Researcher: The surface in question is a largely helical stretch, with adjoining loops, near the N-terminus of MT1299, the F420H(2)-dependent quinone reductase of Mycobacterium tuberculosis.

The target sequence is: MDISRWLERHVGVQLLRLHDAIYRGTNGRIGHRIPGAPPSLLLHTTGAKTSQPRTTSLTYARDGDAYLIVASKGGDPRSPGWYHNLKANPDVEINVGPKRFGVTAKPVQPHDPDYARLWQIVNENNANRYTNYQSRTSRPIPVVVLTRR

The starting 68-residue minibinder is: GPEESLTPEERRAFLRLMSRFSREFVREVREEFERRGIRSPRARRLARRAFRFYFRLFLREFLEVLSR

Here is the predicted structure of the unmutated complex.
Amino acid sequence: MDISRWLERHVGVQLLRLHDAIYRGTNGRIGHRIPGAPPSLLLHTTGAKTSQPRTTSLTYARDGDAYLIVASKGGDPRSPGWYHNLKANPDVEINVGPKRFGVTAKPVQPHDPDYARLWQIVNENNANRYTNYQSRTSRPIPVVVLTRR
Amino acid sequence: GPEESLTPEERRAFLRLMSRFSREFVREVREEFERRGIRSPRARRLARRAFRFYFRLFLREFLEVLSR
Repeated sequence: MDISRWLERHVGVQLLRLHDAIYRGTNGRIGHRIPGAPPSLLLHTTGAKTSQPRTTSLTYARDGDAYLIVASKGGDPRSPGWYHNLKANPDVEINVGPKRFGVTAKPVQPHDPDYARLWQIVNENNANRYTNYQSRTSRPIPVVVLTRR
Repeated sequence: GPEESLTPEERRAFLRLMSRFSREFVREVREEFERRGIRSPRARRLARRAFRFYFRLFLREFLEVLSR
């Protein structure tokens, strides 16, 4: 990769790291949106193995009143840790910007009837990145529906 | 709104975070140039342009929130 493209990617990586640190560090007060990107939520889980609180910044899409997140891990053959945490304890809290509230998580797998519709929504929101990630792995990537309690 | 304003502690933490990322960015770019053997003034200008792009993007988001 030439130096110019490396710099552009490196700037992008640093922007994402800074955004995550600020969004988490301000408890959602700053970082709900950045220009040119879909919005992010903070997902608060309990570690399935450690019982320790975990917070993860994730891109989300909307389906009516529900929030959609995607357990893609960029096409890694392993599921993200937060997905395992949600399966162990699906009643969690999220921040959408500064607002923190309870949700119940429901994973939707590729064989479920609603998956194709939800997959379209999350890919339209994220420039088809999840379809690209799915091409990199044989692991079926679930969409997780978060419904406010 | 008022709930979107930073406390003094949050503002100091934000400034420390910005300082740390700036130093890390400069170091990482310098290290990559060294790995590639790039010592030209043109390459240094490219690195400064990338830093300005990074800085403008983050400032725009945070200045908008901070000025509300």

Modeller: Every structure and outcome here comes from computation, with nothing measured. The starting design cannot be placed on the target with confidence. Each mutant is built on, and compared with, the best design so far, the incumbent.

Researcher: What does R36H do, in the binder's first helix?

Modeller: R36 has no reliable contacts to describe. Predicted affinity rises, and this mutant becomes the incumbent. H36 rests against target I3, though that contact alone does not explain why the binder now finds a position.

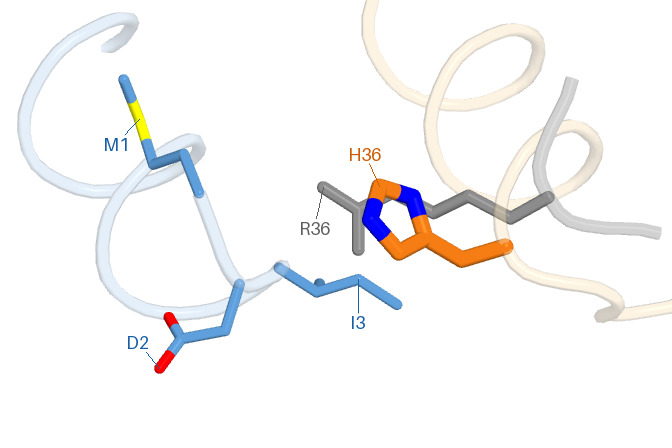
R36H near target M1, D2 and I3, with the old binder laid onto the new pose, the old side chain gray, the new one orange and target residues blue. Only one of the repeated predictions is pictured each time, with dashes for its possible hydrogen bonds; the text counts only contacts that most of the models share.

Researcher: And L6I+A50M+F55V?

Modeller: L6, in a loop, touches target I30. In the second helix, A50 grazes target L7 and F55 covers target V11, L15 and L18. Predicted affinity falls sharply, so the incumbent stays. No dependable placement remains, and no single mutation can be blamed.

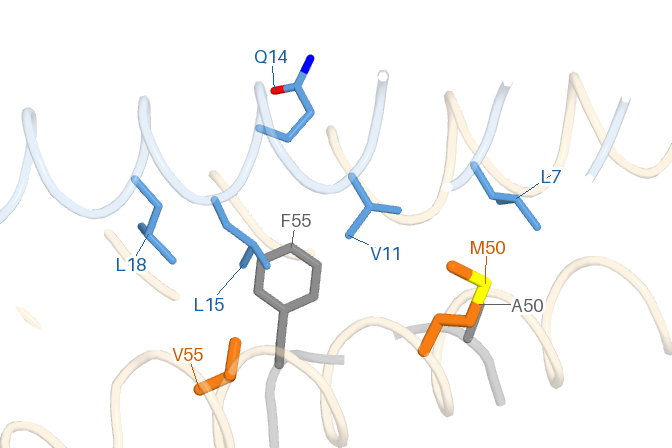
F55V and A50M, with target L7, V11, Q14, L15 and L18.

Researcher: What about L6I+E32R+L57P?

Modeller: L6 meets target I30, first-helix E32 lies on target W6, and second-helix L57 makes no lasting contact. Predicted affinity increases slightly, and all three carry forward. I6 adds target R29, R32 adds target I3, and P57 stays out of contact. Arginine's longer reach may contribute, but its effect is not isolated.

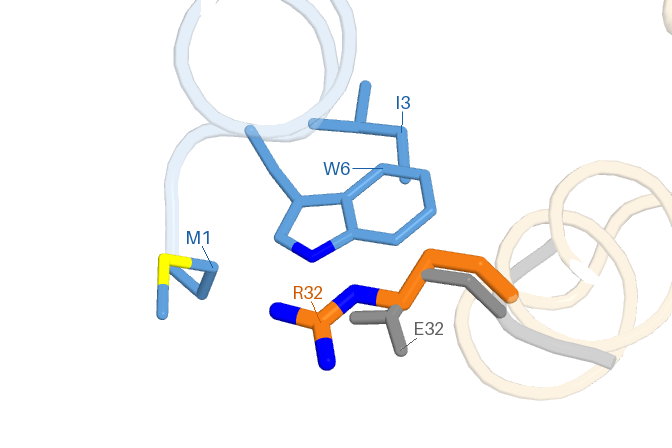
E32R, with target M1, I3 and W6.

Researcher: Then R32L?

Modeller: R32 spans target I3 and W6. Replacing it is predicted to be very harmful, so arginine stays. The binder loses any convincing position. Hydrophobicity alone seems insufficient here; length, or a positive charge near the tryptophan ring, may matter.

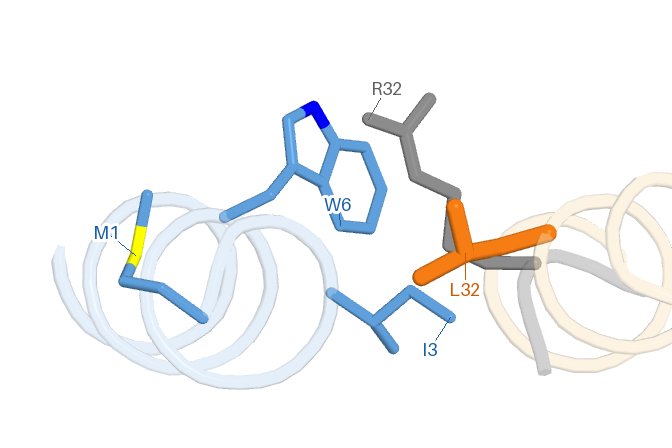
R32L, with target M1, I3 and W6.

Researcher: How does I6N fare?

Modeller: I6 lies against target R29 and I30. The mutation is predicted to be harmless but brings no gain, so it is not kept. N6 has no persistent contact, while binder S5 settles against target R29. Packing by this loop side chain appears dispensable.

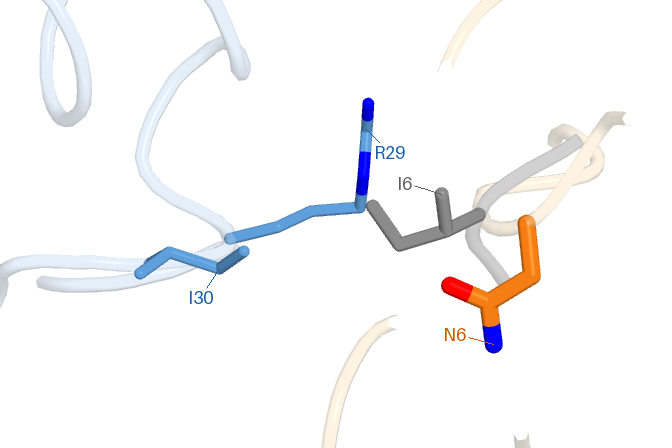
I6N, with target R29 and I30.

Researcher: What of F55V+F58Y, both in the second helix?

Modeller: F55 covers target V11, Q14, L15 and L18, and F58 meets target L18, I22 and I34. Predicted affinity probably decreases, and the incumbent stands. V55 keeps only target L15. Y58 touches target L15, H19 and I34, hydrogen bonding to the backbone of the first two. Binder M18, F25 and E28 lose contacts while A50 and F62 gain them, so a shift away from the first helix may be responsible.

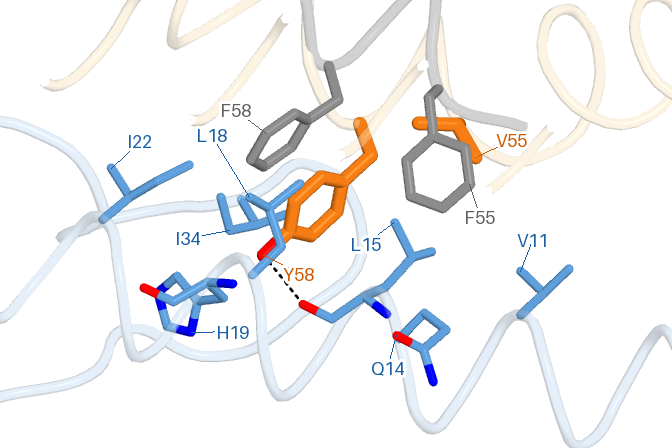
F58Y and F55V, with target V11, Q14, L15, L18, H19, I22 and I34.

Researcher: And S5R+F58Y?

Modeller: S5, in the loop, brushes target R29, and F58 sits on target L18, I22 and I34. The pair is expected to help slightly and joins the incumbent. R5 makes a backbone hydrogen bond to target R29, and Y58 rests on target L15 and L18. Either could contribute, although a backbone bond does not require arginine.

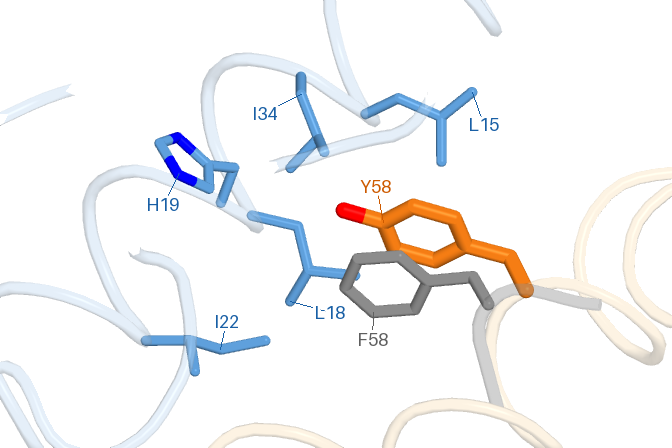
F58Y, with target L15, L18, H19, I22 and I34.

Researcher: What happens with L17I+V29A+H36R?

Modeller: Along the first helix, L17 touches target A21 and I22, V29 target W6 and L7, and H36 target I3. Predicted affinity rises, making this the incumbent. I17 keeps the same partners, A29 only skims target W6, and R36 adds a hydrogen bond to the backbone of target M1. Binder E10, F14 and M18 gain target T26, I30 and I22 respectively, while I6 loses its packing. The helix may seat better, but the credit belongs to the set.

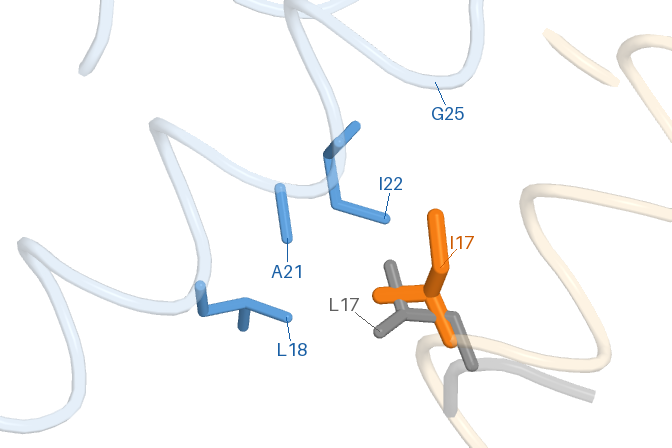
L17I, with target L18, A21, I22 and G25.

Researcher: How about I17L+R32E?

Modeller: I17 contacts target A21 and I22, and R32 contacts target W6. This pair is expected to hurt and is dropped. L17 trades target I22 for L18, and E32 stays on target W6. Binder E24 gains a salt bridge to target R17, but the loop's backbone bonds to target R29 disappear, as does binder E10's contact with target T26. Altered branching, reversed charge or both may be responsible.

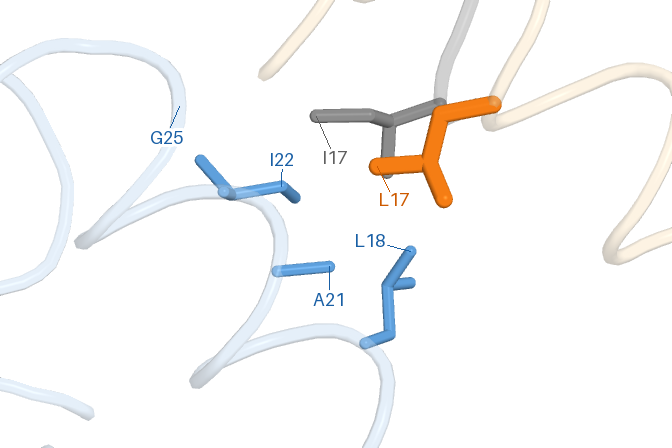
I17L, with target L18, A21, I22 and G25.

Researcher: And A29V alone?

Modeller: A29 scarcely reaches target W6. Valine is predicted to be slightly helpful and is kept. It packs against target W6 and L7, and binder R32 regains target I3. The extra methyl groups probably fill hydrophobic space that alanine leaves open, which suggests that the earlier set gained despite V29A.

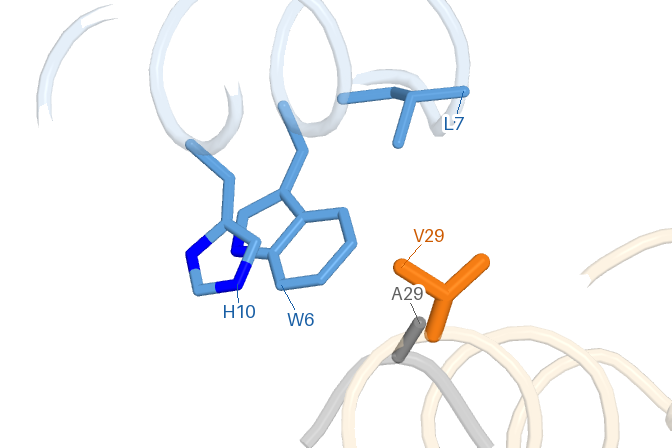
A29V, with target W6, L7 and H10.

Researcher: What does I6L+R36H+F55V give?

Modeller: I6 brushes target R29 and I30, R36 engages target M1 and I3, and F55 covers target V11, L15 and L18. Predicted affinity holds about level, leaving the incumbent in place. L6 meets target T26, R29 and I30, H36 keeps arginine's contacts, and V55 retains only target L15. Binder A50 and L59 pick up target L7 and L18, perhaps compensating for the missing ring.

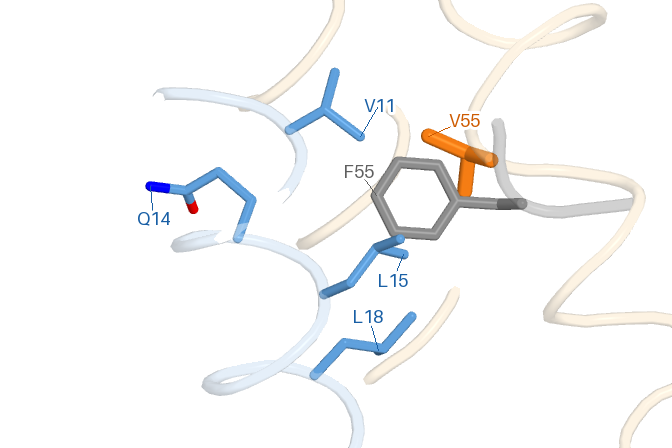
F55V, with target V11, Q14, L15 and L18.

Researcher: And A50M+F55V?

Modeller: A50 just reaches target L7, and F55 lies across target V11, L15 and L18. The pair is predicted to be harmless, and the incumbent is unchanged. M50 packs against target L7, possibly offsetting V55's retreat to target L15 alone. Both mutations belong to the earlier triple that loses its placement, so their effect seems to depend on the surrounding sequence.

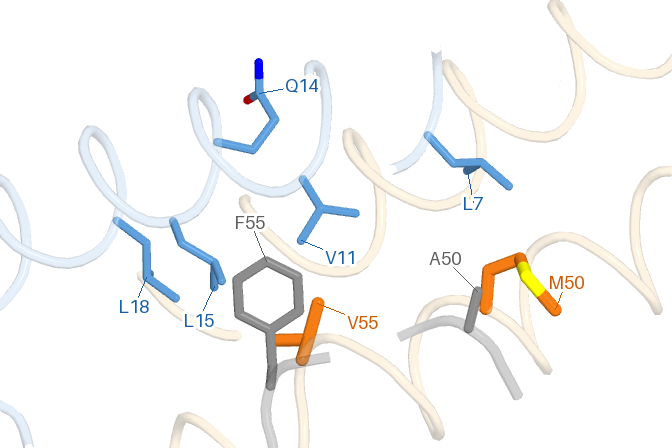
F55V and A50M, with target L7, V11, Q14, L15 and L18.

Researcher: What about Y54F, in the second helix?

Modeller: Y54 leans on target L7 and V11. There is little change in predicted affinity, and tyrosine stays. F54 touches the same residues, suggesting that the ring does the packing and the hydroxyl adds little.

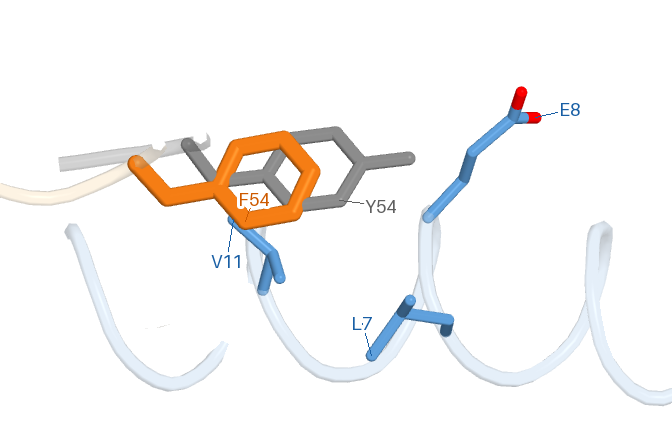
Y54F, with target L7, E8 and V11.

Researcher: How does R36H fare on this incumbent?

Modeller: R36 touches target I3 and hydrogen bonds to the backbone of target M1. Predicted affinity is about the same, so arginine remains. H36 keeps the packing without the bond, which therefore seems inessential. Histidine's advantage in the starting design does not transfer to this background.

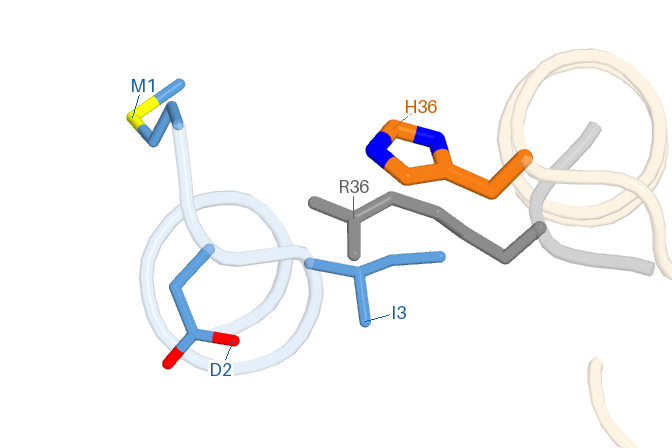
R36H, with target M1, D2 and I3.

Researcher: And I6L+I17L+R32E?

Modeller: I6 grazes target R29 and I30, I17 meets target A21 and I22, and R32 spans target I3 and W6. The combination is predicted to be harmful and is set aside. L6 lies on target T26 and R29, L17 keeps both partners, and E32 loses target I3. Binder E10 leaves target T26 and N27. This echoes I17L+R32E, again without separating the two.

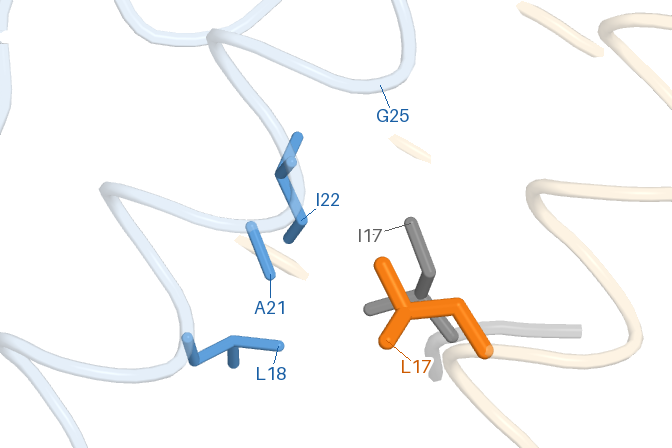
I17L, with target L18, A21, I22 and G25.

Researcher: What comes of E4D+V29T+Y54F?

Modeller: E4, in the loop, forms a salt bridge with target R29. V29 touches target W6 and L7, and Y54 target L7 and V11. Predicted affinity decreases, and none is kept. The shorter D4 loses the bridge, T29 swaps its packing for a hydrogen bond to target H10, and F54 keeps its partners. Since Y54F alone is neutral, the lost bridge or lost packing is the likelier cause.

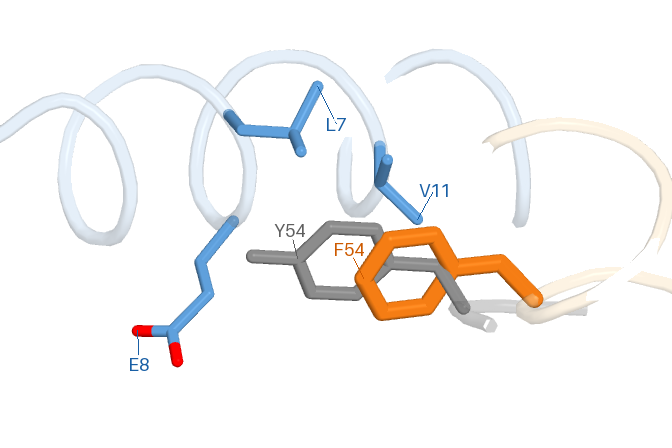
Y54F, with target L7, E8 and V11.

Researcher: And R5S+I6L+Y58F?

Modeller: R5 lightly touches target R29, I6 skims target R29 and I30, and Y58 rests on target L15, I34 and P35. Predicted affinity hardly moves, and the incumbent holds. S5 remains marginal, L6 packs against target T26, R29 and I30, and F58 meets target L18, H19, I22 and I34. Either ring seems able to find hydrophobic partners here.

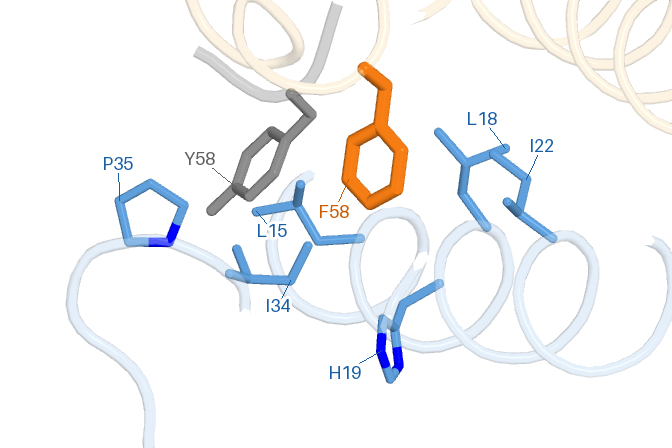
Y58F, with target L15, L18, H19, I22, I34 and P35.

Researcher: Which design is best overall?

Modeller: The incumbent established by A29V, which differs from the start by S5R+L6I+L17I+E32R+L57P+F58Y. Its predicted affinity is far higher than the starting design's, though the modelled interface is only moderately confident.

Its sequence is: GPEERITPEERRAFLRIMSRFSREFVREVRERFERRGIRSPRARRLARRAFRFYFRPYLREFLEVLSR

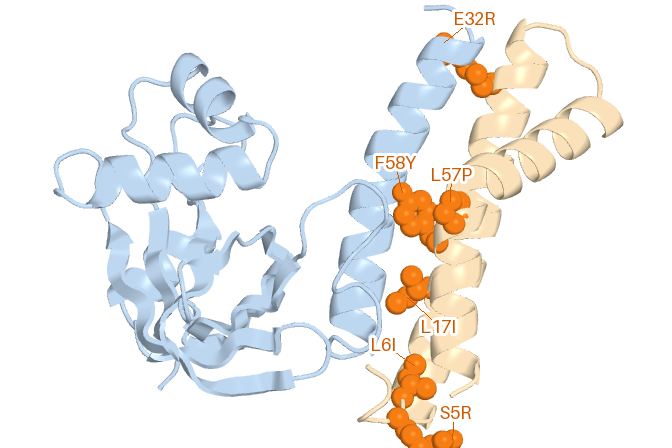
The whole final complex, with the target pale blue, the binder pale orange and side chains that differ from the start as orange spheres.

Researcher: So what does this target want from a binder?

Modeller: The predictions favor a hydrophobic face, spread over two helices, that covers the target from I3 to I22 and extends to its I30 and I34. Binder F14, I17, M18, F21, F25, V29 and F33 supply one side, and Y54, F55, Y58, F62 and V65 the other, though many of these are never varied. At the edges, binder E4 and E10 form salt bridges with target R29, and E28 hydrogen bonds to target H10.

On the binder, they favor valine at 29 against target W6 and L7, and arginine at 32 across target I3 and W6, together with isoleucine at 17. In the later designs, positions 54 and 58 accept tyrosine or phenylalanine, 36 accepts arginine or histidine, and 6 is permissive. Phenylalanine is the safer choice at 55, since valine is tolerated only in some combinations. The predictions argue against leucine at 32, the pair I17L+R32E, and E4D combined with V29T, and mildly against alanine at 29.